Interviewer: The target is gluconokinase from Strongyloidea.

Its sequence: MNVDAIFVMGVSGCGKTTAGAQLADRLGWNYKDADDFHSEANVAKMSAGIPLNDEDRRPWLLAINDYCRSHPNTVVGCSALKKQYRDILRNGIRCKFVFLDVSRKELERRLIERKTTTCPLAY

The starting antibody Fv, numbered sequentially along each chain: VH: EVQLVESGPALVKPTQTLTLTCSFSGFSLSTNTMHVSWIRQPPGKALEWLALILDFYPSSYITYSSSLKTRLTISKDTSKSQVVLTMTNMDPVDTATYYCARPFFDRKSISPAFDLWGRGTLVTVSS VL: QPVLTQPPSASGTPGQRVTISCSGSSSNIGKNAVSWYQQVPGTAPKLLIYGNSNRPSGVPDRFSGSKSATSASLAISGLQSEDEADYYCAARDESLGNAWVFGGGTKLTVL

Co-folded model of the target and the binder:
């Protein structure tokens, strides 16, 4: 428990926001959605269906890292799965990565069935 | 208080090229963002999306309707705060009101919506 | 046939609640948020709903939006004569090169 940040990682639609917010509440920590740190340009590109590249993602990851350096006790929900992205996120902070263990098939089944239920947290 | 105004010819002959301009007016805009979509509506019919320009300095990202992309060109003139649509080989079926609209990008849903529309300009294609 | 299917017409009396449906597919509404537009005849469209259910400033709270699976719905409560207009849903469609697609429109009559 000697960490100042926890990154809850998973693909889009896997319930990482719900899981991350629940974890933050149980710890008495802040919750931040990594997507809130995107530039206006990145939001516009994603909104138009244009994929982000590594050059687009680097300032985004640096902004998240800067936040976590100045705001300890933060849980961040994030979809940045590559090791090079995680290396930027962890730089200079004590952190842990928690990956949501949900297969694509299971996730699709949950999305079809889901109307009022919350996503289960997987550790 | 920001307004979009479409300008261009009211009448175009078949085979001619249509050039439409979308002008921004009102008080201050983001200095480097003239994001604009073109949308048309034939008389009595549904809205049809034509094109989008995302204005990022120093580059722009442009998307076109797949069915019309060979006929469409969109560009910007930053010095005049204008976006220009060109449509080649006009045909009577292209008779429509042409709108320019500003995309709004919701950070939470990552989805576009068009939150500001020009008044539209009717273009009739006829001999 | 439009990619997003709406009923061509709807009607109600003042004070009633009316819903307008928008039926799509997994490549549009199933993956991307829906927006709704009101068009009074002779005028430009006006944004009513974005992100499935959010109202921009100036839109009365009697307008509401929702989405379930590949379908969306616009609800108008407390119907007023000024609500008589055409209503369009829209979404981005990934199968069409990320083009925006509009529904065919619903003409709402206030009786």
């Amino acid at each position: 428990m000697n960490v100042d940040a926890i990154f809850v990682m998973g693909v889009s639609g896997c319930g990482k926001t719900t899981a991350g917010a629940q974890l933050a509440d149980r710890l008495g920590w802040n919750y931040k959605d990594a997507d809130d740190f995107h530039s206006e340009a990145n939001v516009a590109k994603m909104s138009a269906g244009i994929p982000l590249n590594d050059e687009d993602r680097r300032p985004w990851l640096l902004a998240i890292n800067d936040y976590c350096r100045s705001h300890p006790n933060t849980v961040v929900g994030c979809s940045a799965l590559k090791k090079q992205y995680r290396d930027i996120l962890r730089n200079g902070i004590r952190c842990k990565f928690v990956f949501l263990d949900v297969s694509r098939k299971e996730l699709e089944r949950r999305l079809i069935e889901r109307k009022t239920t919350t996503c289960p947290l997987a550790y | 208080e920001v307004q979009l105004v479409e300008s261009g010819p009211a009448l175009v002959k078949p085979t001619q090229t249509l050039t439409l301009t979308c002008s921004f007016s009102g008080f201050s805009l983001s200095t480097n963002t003239m994001h604009v979509s073109w949308i048309r509506q034939p008389p009595g019919k549904a809205l049809e999306w034509l094109a989008l320009i995302l204005d990022f300095y120093p580059s722009s990202y442009i998307t076109y309707s797949s069915s019309l992309k060979t006929r469409l060109t969109i560009s910007k003139d930053t010095s005049k705060s204008q976006v220009v649509l060109t449509m080649t080989n006009m045909d009577p079926v292209d008779t429509a009101t042409y709108y320019c609209a500003r995309p709004f990008f919701d950070r939470k849903s990552i989805s576009p919506a068009f939150d500001l529309w020009g008044r539209g300009t009717l273009v009739t294609v006829s001999s | 046939q439009p990619v997003l299917t709406q009923p061509p017409s709807a009607s109600g009396t003042p004070g009633q609640r009316v819903t307008i449906s928008c039926s799509g597919s997994s490549s549009n509404i199933g993956k991307n948020a829906v927006s709704w537009y009101q068009q009074v005849p002779g005028t430009a469209p006006k944004l009513l709903i974005y992100g499935n259910s959010n109202r921009p400033s100036g839109v009365p709270d009697r307008f509401s939006g929702s989405k379930s699976a590949t379908s969306a719905s616009l609800a108008i409560s407390g119907l007023q004569s000024e609500d008589e207009a055409d209503y369009y849903c829209a979404a981005r469609d990934e199968s069409l090169g990320n083009a925006w697609v509009f529904g065919g429109g619903t003409k709402l009559t206030v009786l």

Designer: Every structure and outcome here is a prediction, and none rests on measured binding.

Interviewer: The first step pairs heavy L54T with heavy R107L. L54 rests on target A44, while R107 hydrogen-bonds to the backbone of target D36 and H38 and lies against V43. Good or bad for predicted binding?

Designer: Very bad. The variant cannot be placed reliably on the target. Leucine cannot make arginine's side-chain hydrogen bonds and threonine offers less nonpolar surface, so either could be responsible.

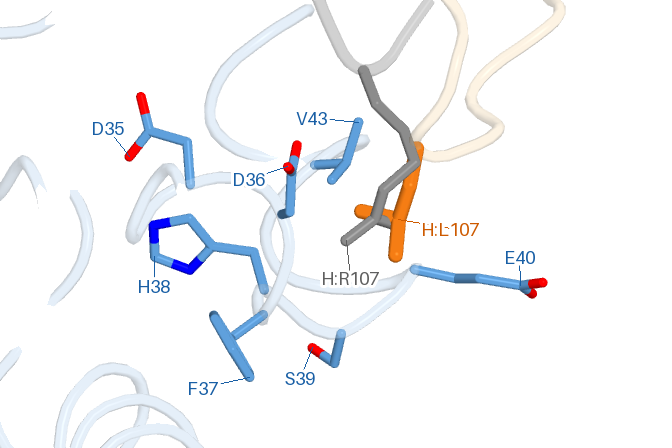
Heavy R107L overlaid on the earlier pose near target D36, H38 and V43, with the old side chain gray, the new orange and target residues blue. Only one of the repeated predictions is pictured each time, with dashes for its possible hydrogen bonds; the text counts only contacts that most of the models share.

Interviewer: Heavy Y61 lies against target K45 and I50, and heavy F105 against A44 and S47. What would you expect heavy Y61Q with F105L to do to binding?

Designer: Probably weaken it greatly. No dependable pose emerges. Losing both aromatic rings may leave too little surface against the target's helix.

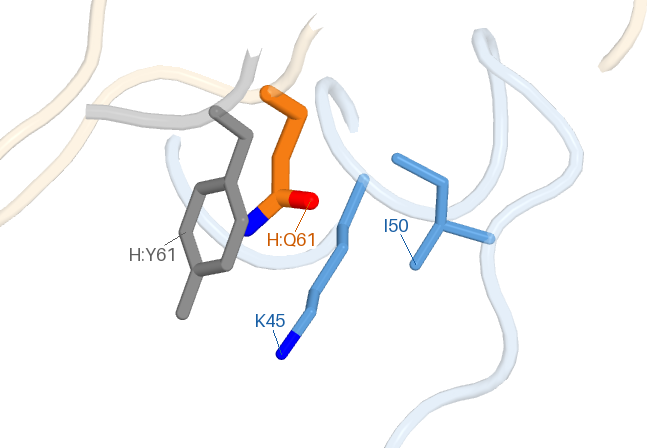
Heavy Y61Q beside target K45 and I50.

Interviewer: Heavy R107I replaces that backbone-bonding arginine, and light N98K replaces a hydrogen-bond partner of target G49's backbone. Does this variant hold on more tightly?

Designer: Seemingly not; its predicted grip loosens sharply, and its position is uncertain. Isoleucine has no side-chain donor, and lysine may be too long to mimic asparagine.

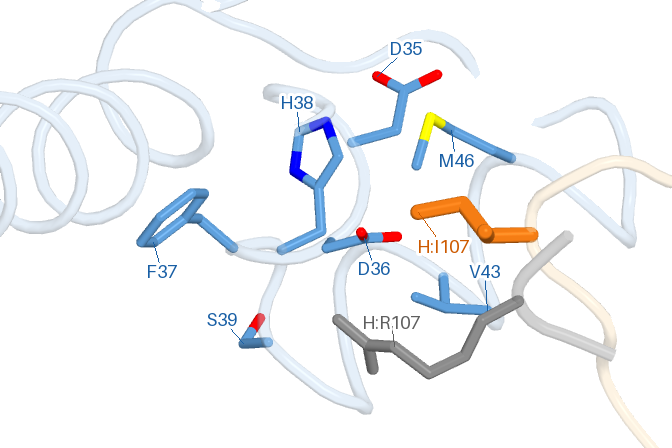
Heavy R107I near target D36, H38 and V43.

Interviewer: Heavy F56 covers target A41, A44 and K45, while heavy Y57 has no stable contact. Is modelled binding worse or better with heavy F56L and Y57P?

Designer: Better, and this becomes the template, the design that further replacements build on. L56 keeps A41 and K45 but leaves A44, P57 stays clear of the target, and light N98 now also nestles against target G49. Leucine may fit more easily, or proline may steady the CDR-H2 loop; their effects cannot be separated.

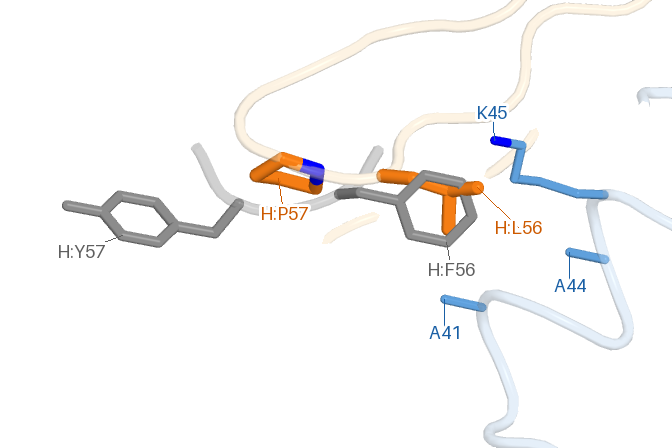
Heavy F56L and Y57P near target A41, A44 and K45.

Interviewer: Heavy L54 touches target A44, and light N98 bonds to target G49. Is heavy L54M with light N98T a predicted gain in affinity?

Designer: No, it lowers predicted affinity. M54 reaches target A48 and I50 as well as A44, and light W100 meets A48, but T98 loses its hold on G49. The added packing may not repay the lost hydrogen bond.

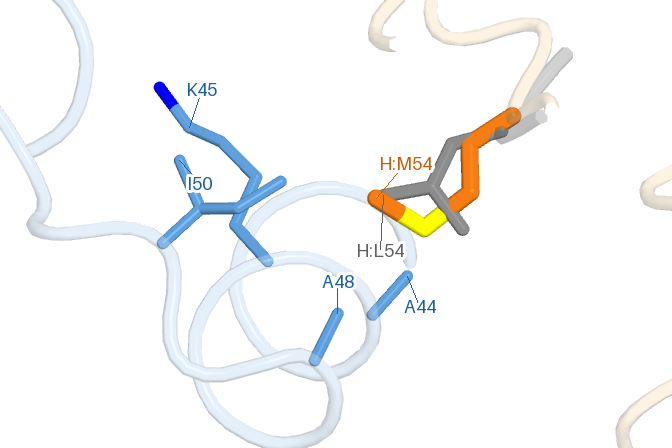
Heavy L54M among target A44, K45, A48 and I50.

Interviewer: Heavy L52 only grazes target A48, and heavy L56 sits on target A41 and K45. Is the heavy L52I, L56Y variant predicted to bind more strongly?

Designer: No, far more weakly, with no trustworthy pose. Phenylalanine was accommodated at heavy 56, so a ring alone is an unlikely cause. Tyrosine's hydroxyl or isoleucine's branching might disturb the fit.

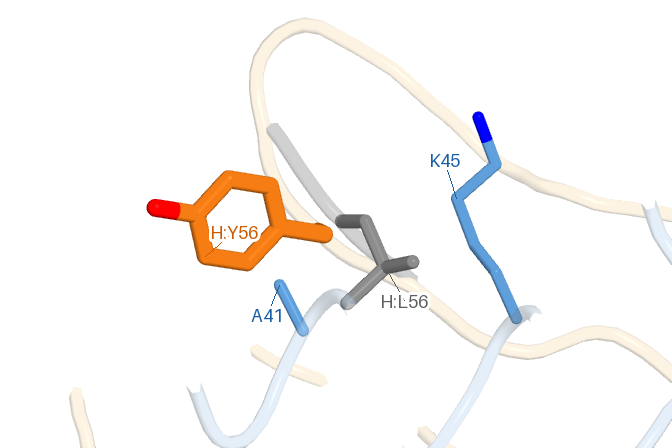
Heavy L56Y overlaid on the earlier pose beside target A41 and K45.

Interviewer: Heavy I110 leans on target M46, and light K31 has no lasting contact. Good or bad for predicted binding: heavy I110Y with light K31Y?

Designer: Bad. Y110 hydrogen-bonds to target D35 and packs against D35, V43 and M46, while light Y31 remains unengaged. However, heavy S111 loses its backbone hydrogen bond to target S47, so the larger ring may shift the CDR-H3 loop.

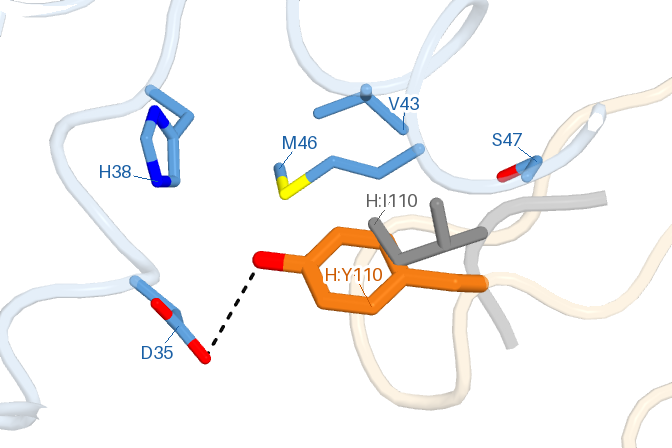
Heavy I110Y near target D35, V43, M46 and S47.

Interviewer: In the template, heavy R107 bonds to target H38's backbone and touches V43, and heavy S111 bonds through its backbone to target S47. What do you expect from heavy R107K with S111T?

Designer: Probably much weaker binding. Yet K107 bonds to the backbone of target D36 and H38 and packs on D36 and V43, and T111 keeps the S47 bond. The contacts do not explain the drop.

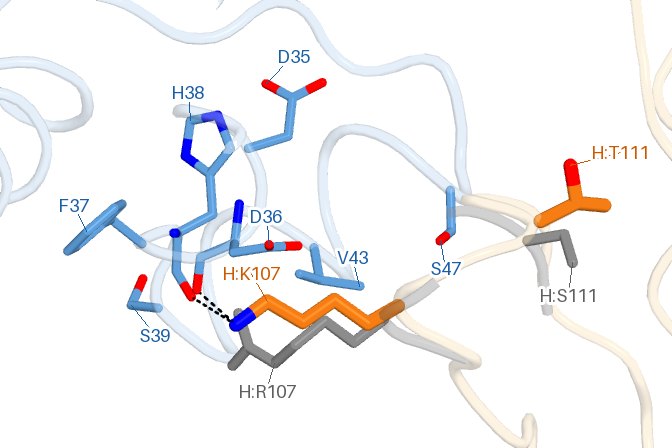
Heavy R107K and S111T near target D36, H38, V43 and S47.

Interviewer: Heavy L56 contacts target A41 and K45. Light R92 bonds to target S47's backbone and lies along S47, A48 and G49. Does heavy L56E with light R92L hold on more tightly?

Designer: Seemingly not; the predicted grip is far looser, with no settled pose. Leucine forfeits the hydrogen bond, and glutamate may dislike a largely nonpolar contact, even with target K45 nearby.

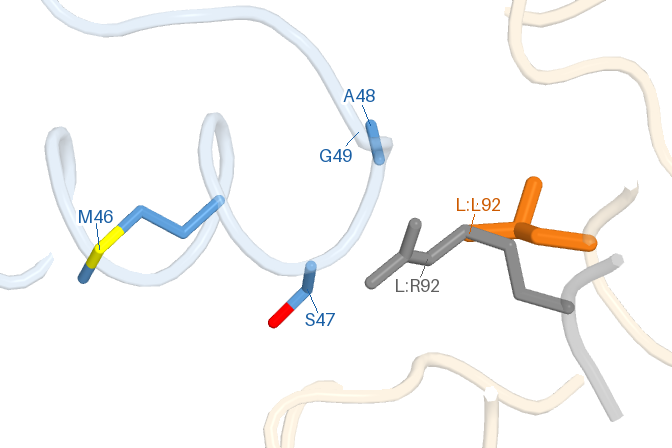
Light R92L near target S47, A48 and G49.

Interviewer: Heavy I110 meets target M46, and heavy P112 meets target S47. Is predicted binding worse or better with heavy I110T and P112E?

Designer: Worse. Both new residues keep those partners, but heavy L54 loses target A44, heavy Y61 loses its packing on K45, and light R92 loses its S47 bond. A more polar CDR-H3 may seat the whole antibody differently.

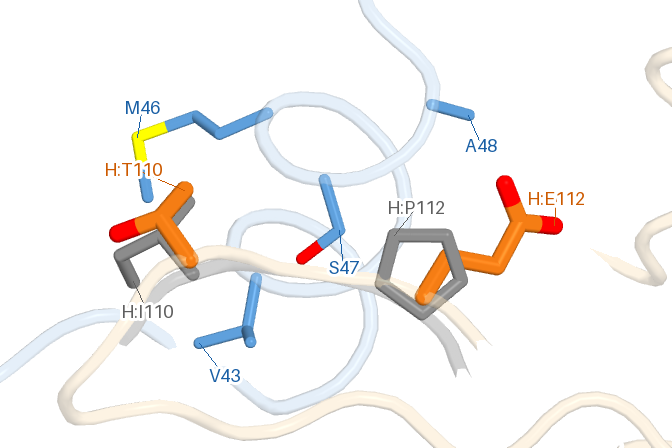
Heavy I110T and P112E near target M46 and S47.

Interviewer: Heavy D106 just brushes target V43, and light N98 bonds to target G49. Does heavy D106Y with light N98G bring a gain in affinity?

Designer: No, predicted affinity falls steeply, and no credible pose remains. Glycine removes the bonding side chain, and tyrosine could crowd its surroundings.

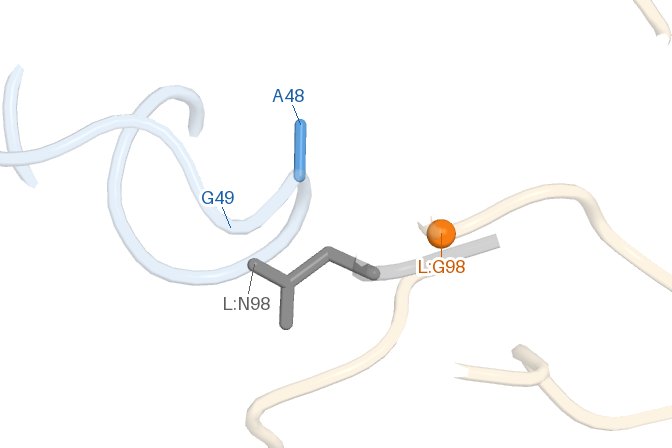
Light N98G beside target A48 and G49.

Interviewer: Back to heavy I110, on target M46, and heavy P112, on target S47. Is the heavy I110Y, P112I variant predicted to bind more strongly?

Designer: Yes, it appears to, and it becomes the template. Y110 again bonds to target D35 and covers D35, V43 and M46, while I112 spans S47 and A48. Heavy L56 gains target A44 and light W100 gains A48, though heavy F105 leaves S47. Y110 made the same contacts in a weaker variant, so its value seems to depend on context. Replacing the rigid proline may let the loop accommodate it while keeping heavy S111's bond.

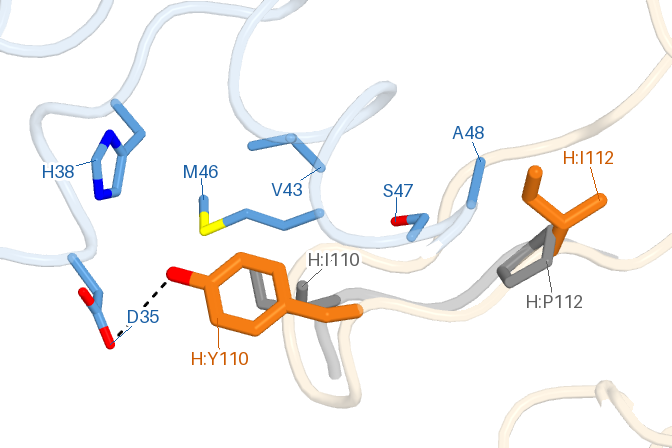
Heavy I110Y and P112I near target D35, V43, M46, S47 and A48.

Interviewer: Heavy L52 skims target A48, and heavy F105 now rests on target A44. Good or bad for predicted binding: heavy L52V with F105L?

Designer: Bad. L105 touches target V43 and A44, but V52 has no stable contact. Heavy L56 loses target K45, heavy Y61 loses a hydrogen bond to K45, and heavy I112 loses A48. The smaller side chains may give their neighbours less support.

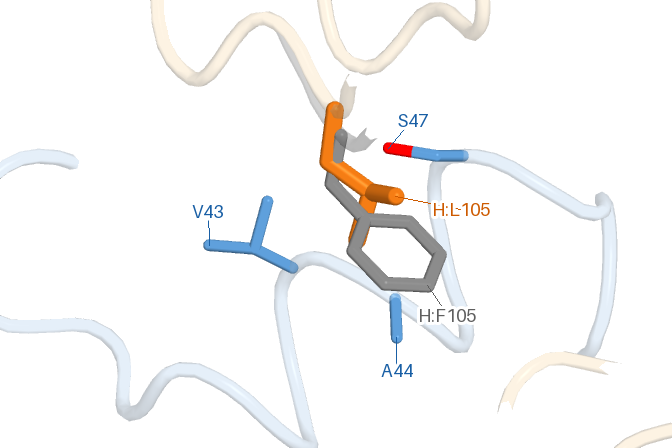
Heavy F105L near target V43, A44 and S47.

Interviewer: Heavy L54 sits on target A44, and light R92 bonds to target S47 and touches A48. What should heavy L54Y with light R92H do to binding?

Designer: Probably weaken it severely. The variant has no convincing placement. Tyrosine may be too bulky against the helix, and histidine too short to reach the backbone.

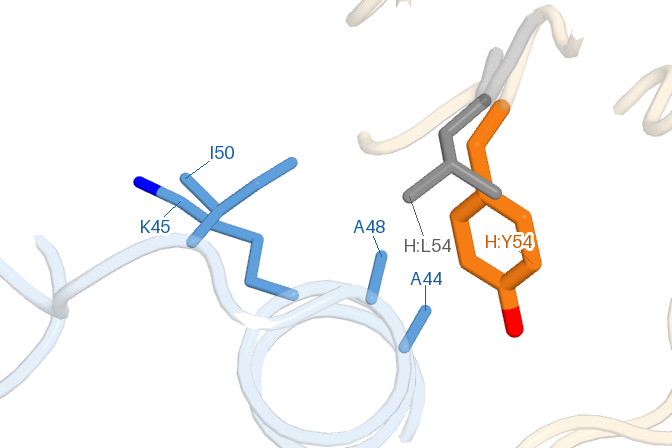
Heavy L54Y overlaid on the earlier pose near target A44, K45, A48 and I50.

Interviewer: Heavy N32 and V36, in CDR-H1, make no stable target contact. Does the heavy N32D, V36L variant hold on more tightly?

Designer: Seemingly not; its predicted grip stays similar, and the template stands. Neither new residue engages the target, which probably explains why the added charge and bulk matter little.

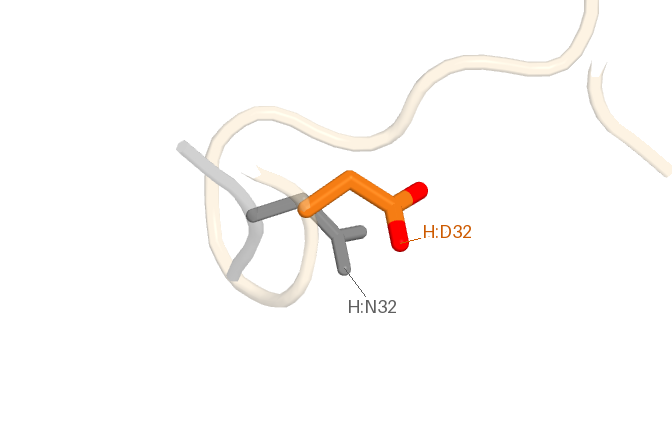
Heavy N32D, with no target residue close enough to be drawn.

Interviewer: Heavy S109 and light K31 also lack steady contacts. Is modelled binding worse or better with heavy S109T and light K31R?

Designer: Neither; it is about the same, so they are not kept. Both replacements preserve the side chain's character, and neither gains a lasting partner.

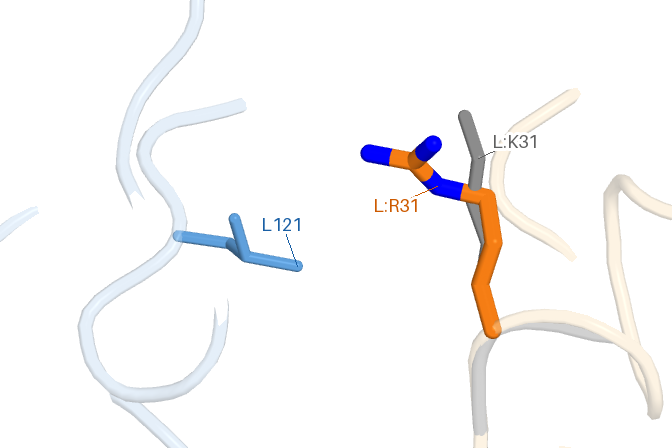
Light K31R near target L121, with the old binder overlaid on the new pose.

Interviewer: Heavy S111 bonds through its backbone to target S47, and heavy I112 covers target S47 and A48. Is heavy S111N with I112Q a gain in affinity?

Designer: No, predicted affinity drops greatly. N111 only grazes target S47, and Q112 hardly meets S47 or A48. Heavy F105 regains S47, but heavy L56 loses A44. The two amides seem to unseat this stretch of loop, costing both hydrogen bond and packing.

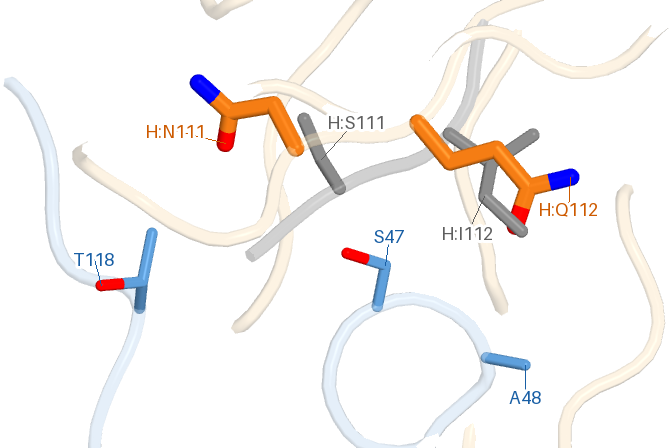
Heavy S111N and I112Q near target S47, A48 and T118, with the old binder overlaid on the new pose.

Interviewer: Which design comes out best overall?

Designer: The template carrying heavy F56L, Y57P, I110Y and P112I. It is predicted to bind far better than the start, with a confidently modelled interface.

Its sequence: VH: EVQLVESGPALVKPTQTLTLTCSFSGFSLSTNTMHVSWIRQPPGKALEWLALILDLPPSSYITYSSSLKTRLTISKDTSKSQVVLTMTNMDPVDTATYYCARPFFDRKSYSIAFDLWGRGTLVTVSS VL: QPVLTQPPSASGTPGQRVTISCSGSSSNIGKNAVSWYQQVPGTAPKLLIYGNSNRPSGVPDRFSGSKSATSASLAISGLQSEDEADYYCAARDESLGNAWVFGGGTKLTVL

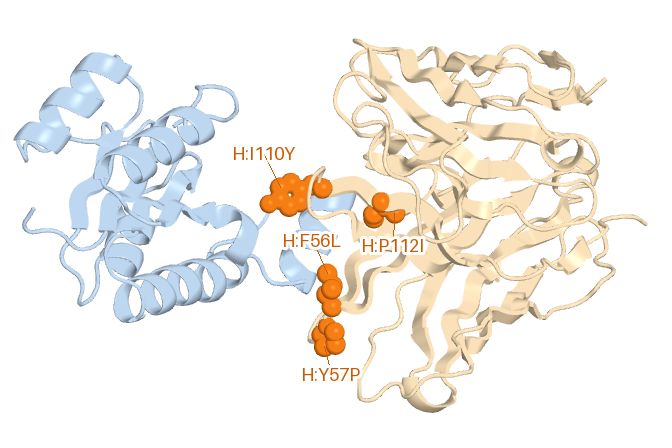
The whole final complex, with the target pale blue, the binder pale orange and side chains that differ from the start as orange spheres.

Interviewer: What does this target want from a binder?

Designer: The predictions favor nonpolar cover for the helix bearing target A41, A44, K45 and A48: leucines at heavy 54 and 56, aromatics at heavy 61 and 105, and tryptophan at light 100. They favor tyrosine at heavy 110, reaching target D35, V43 and M46, when paired with isoleucine at heavy 112.

They also favor keeping the hydrogen bonds: heavy R107 to the backbone of target D36 and H38, light R92 to that of S47, light N98 to that of G49, and heavy S111's own backbone to S47. Every variant replacing one of these four fares worse, though always alongside another replacement.

The predictions discourage polar or charged side chains at heavy 56 and 112, tyrosine at heavy 54 or 56, and extra packing that costs an existing hydrogen bond.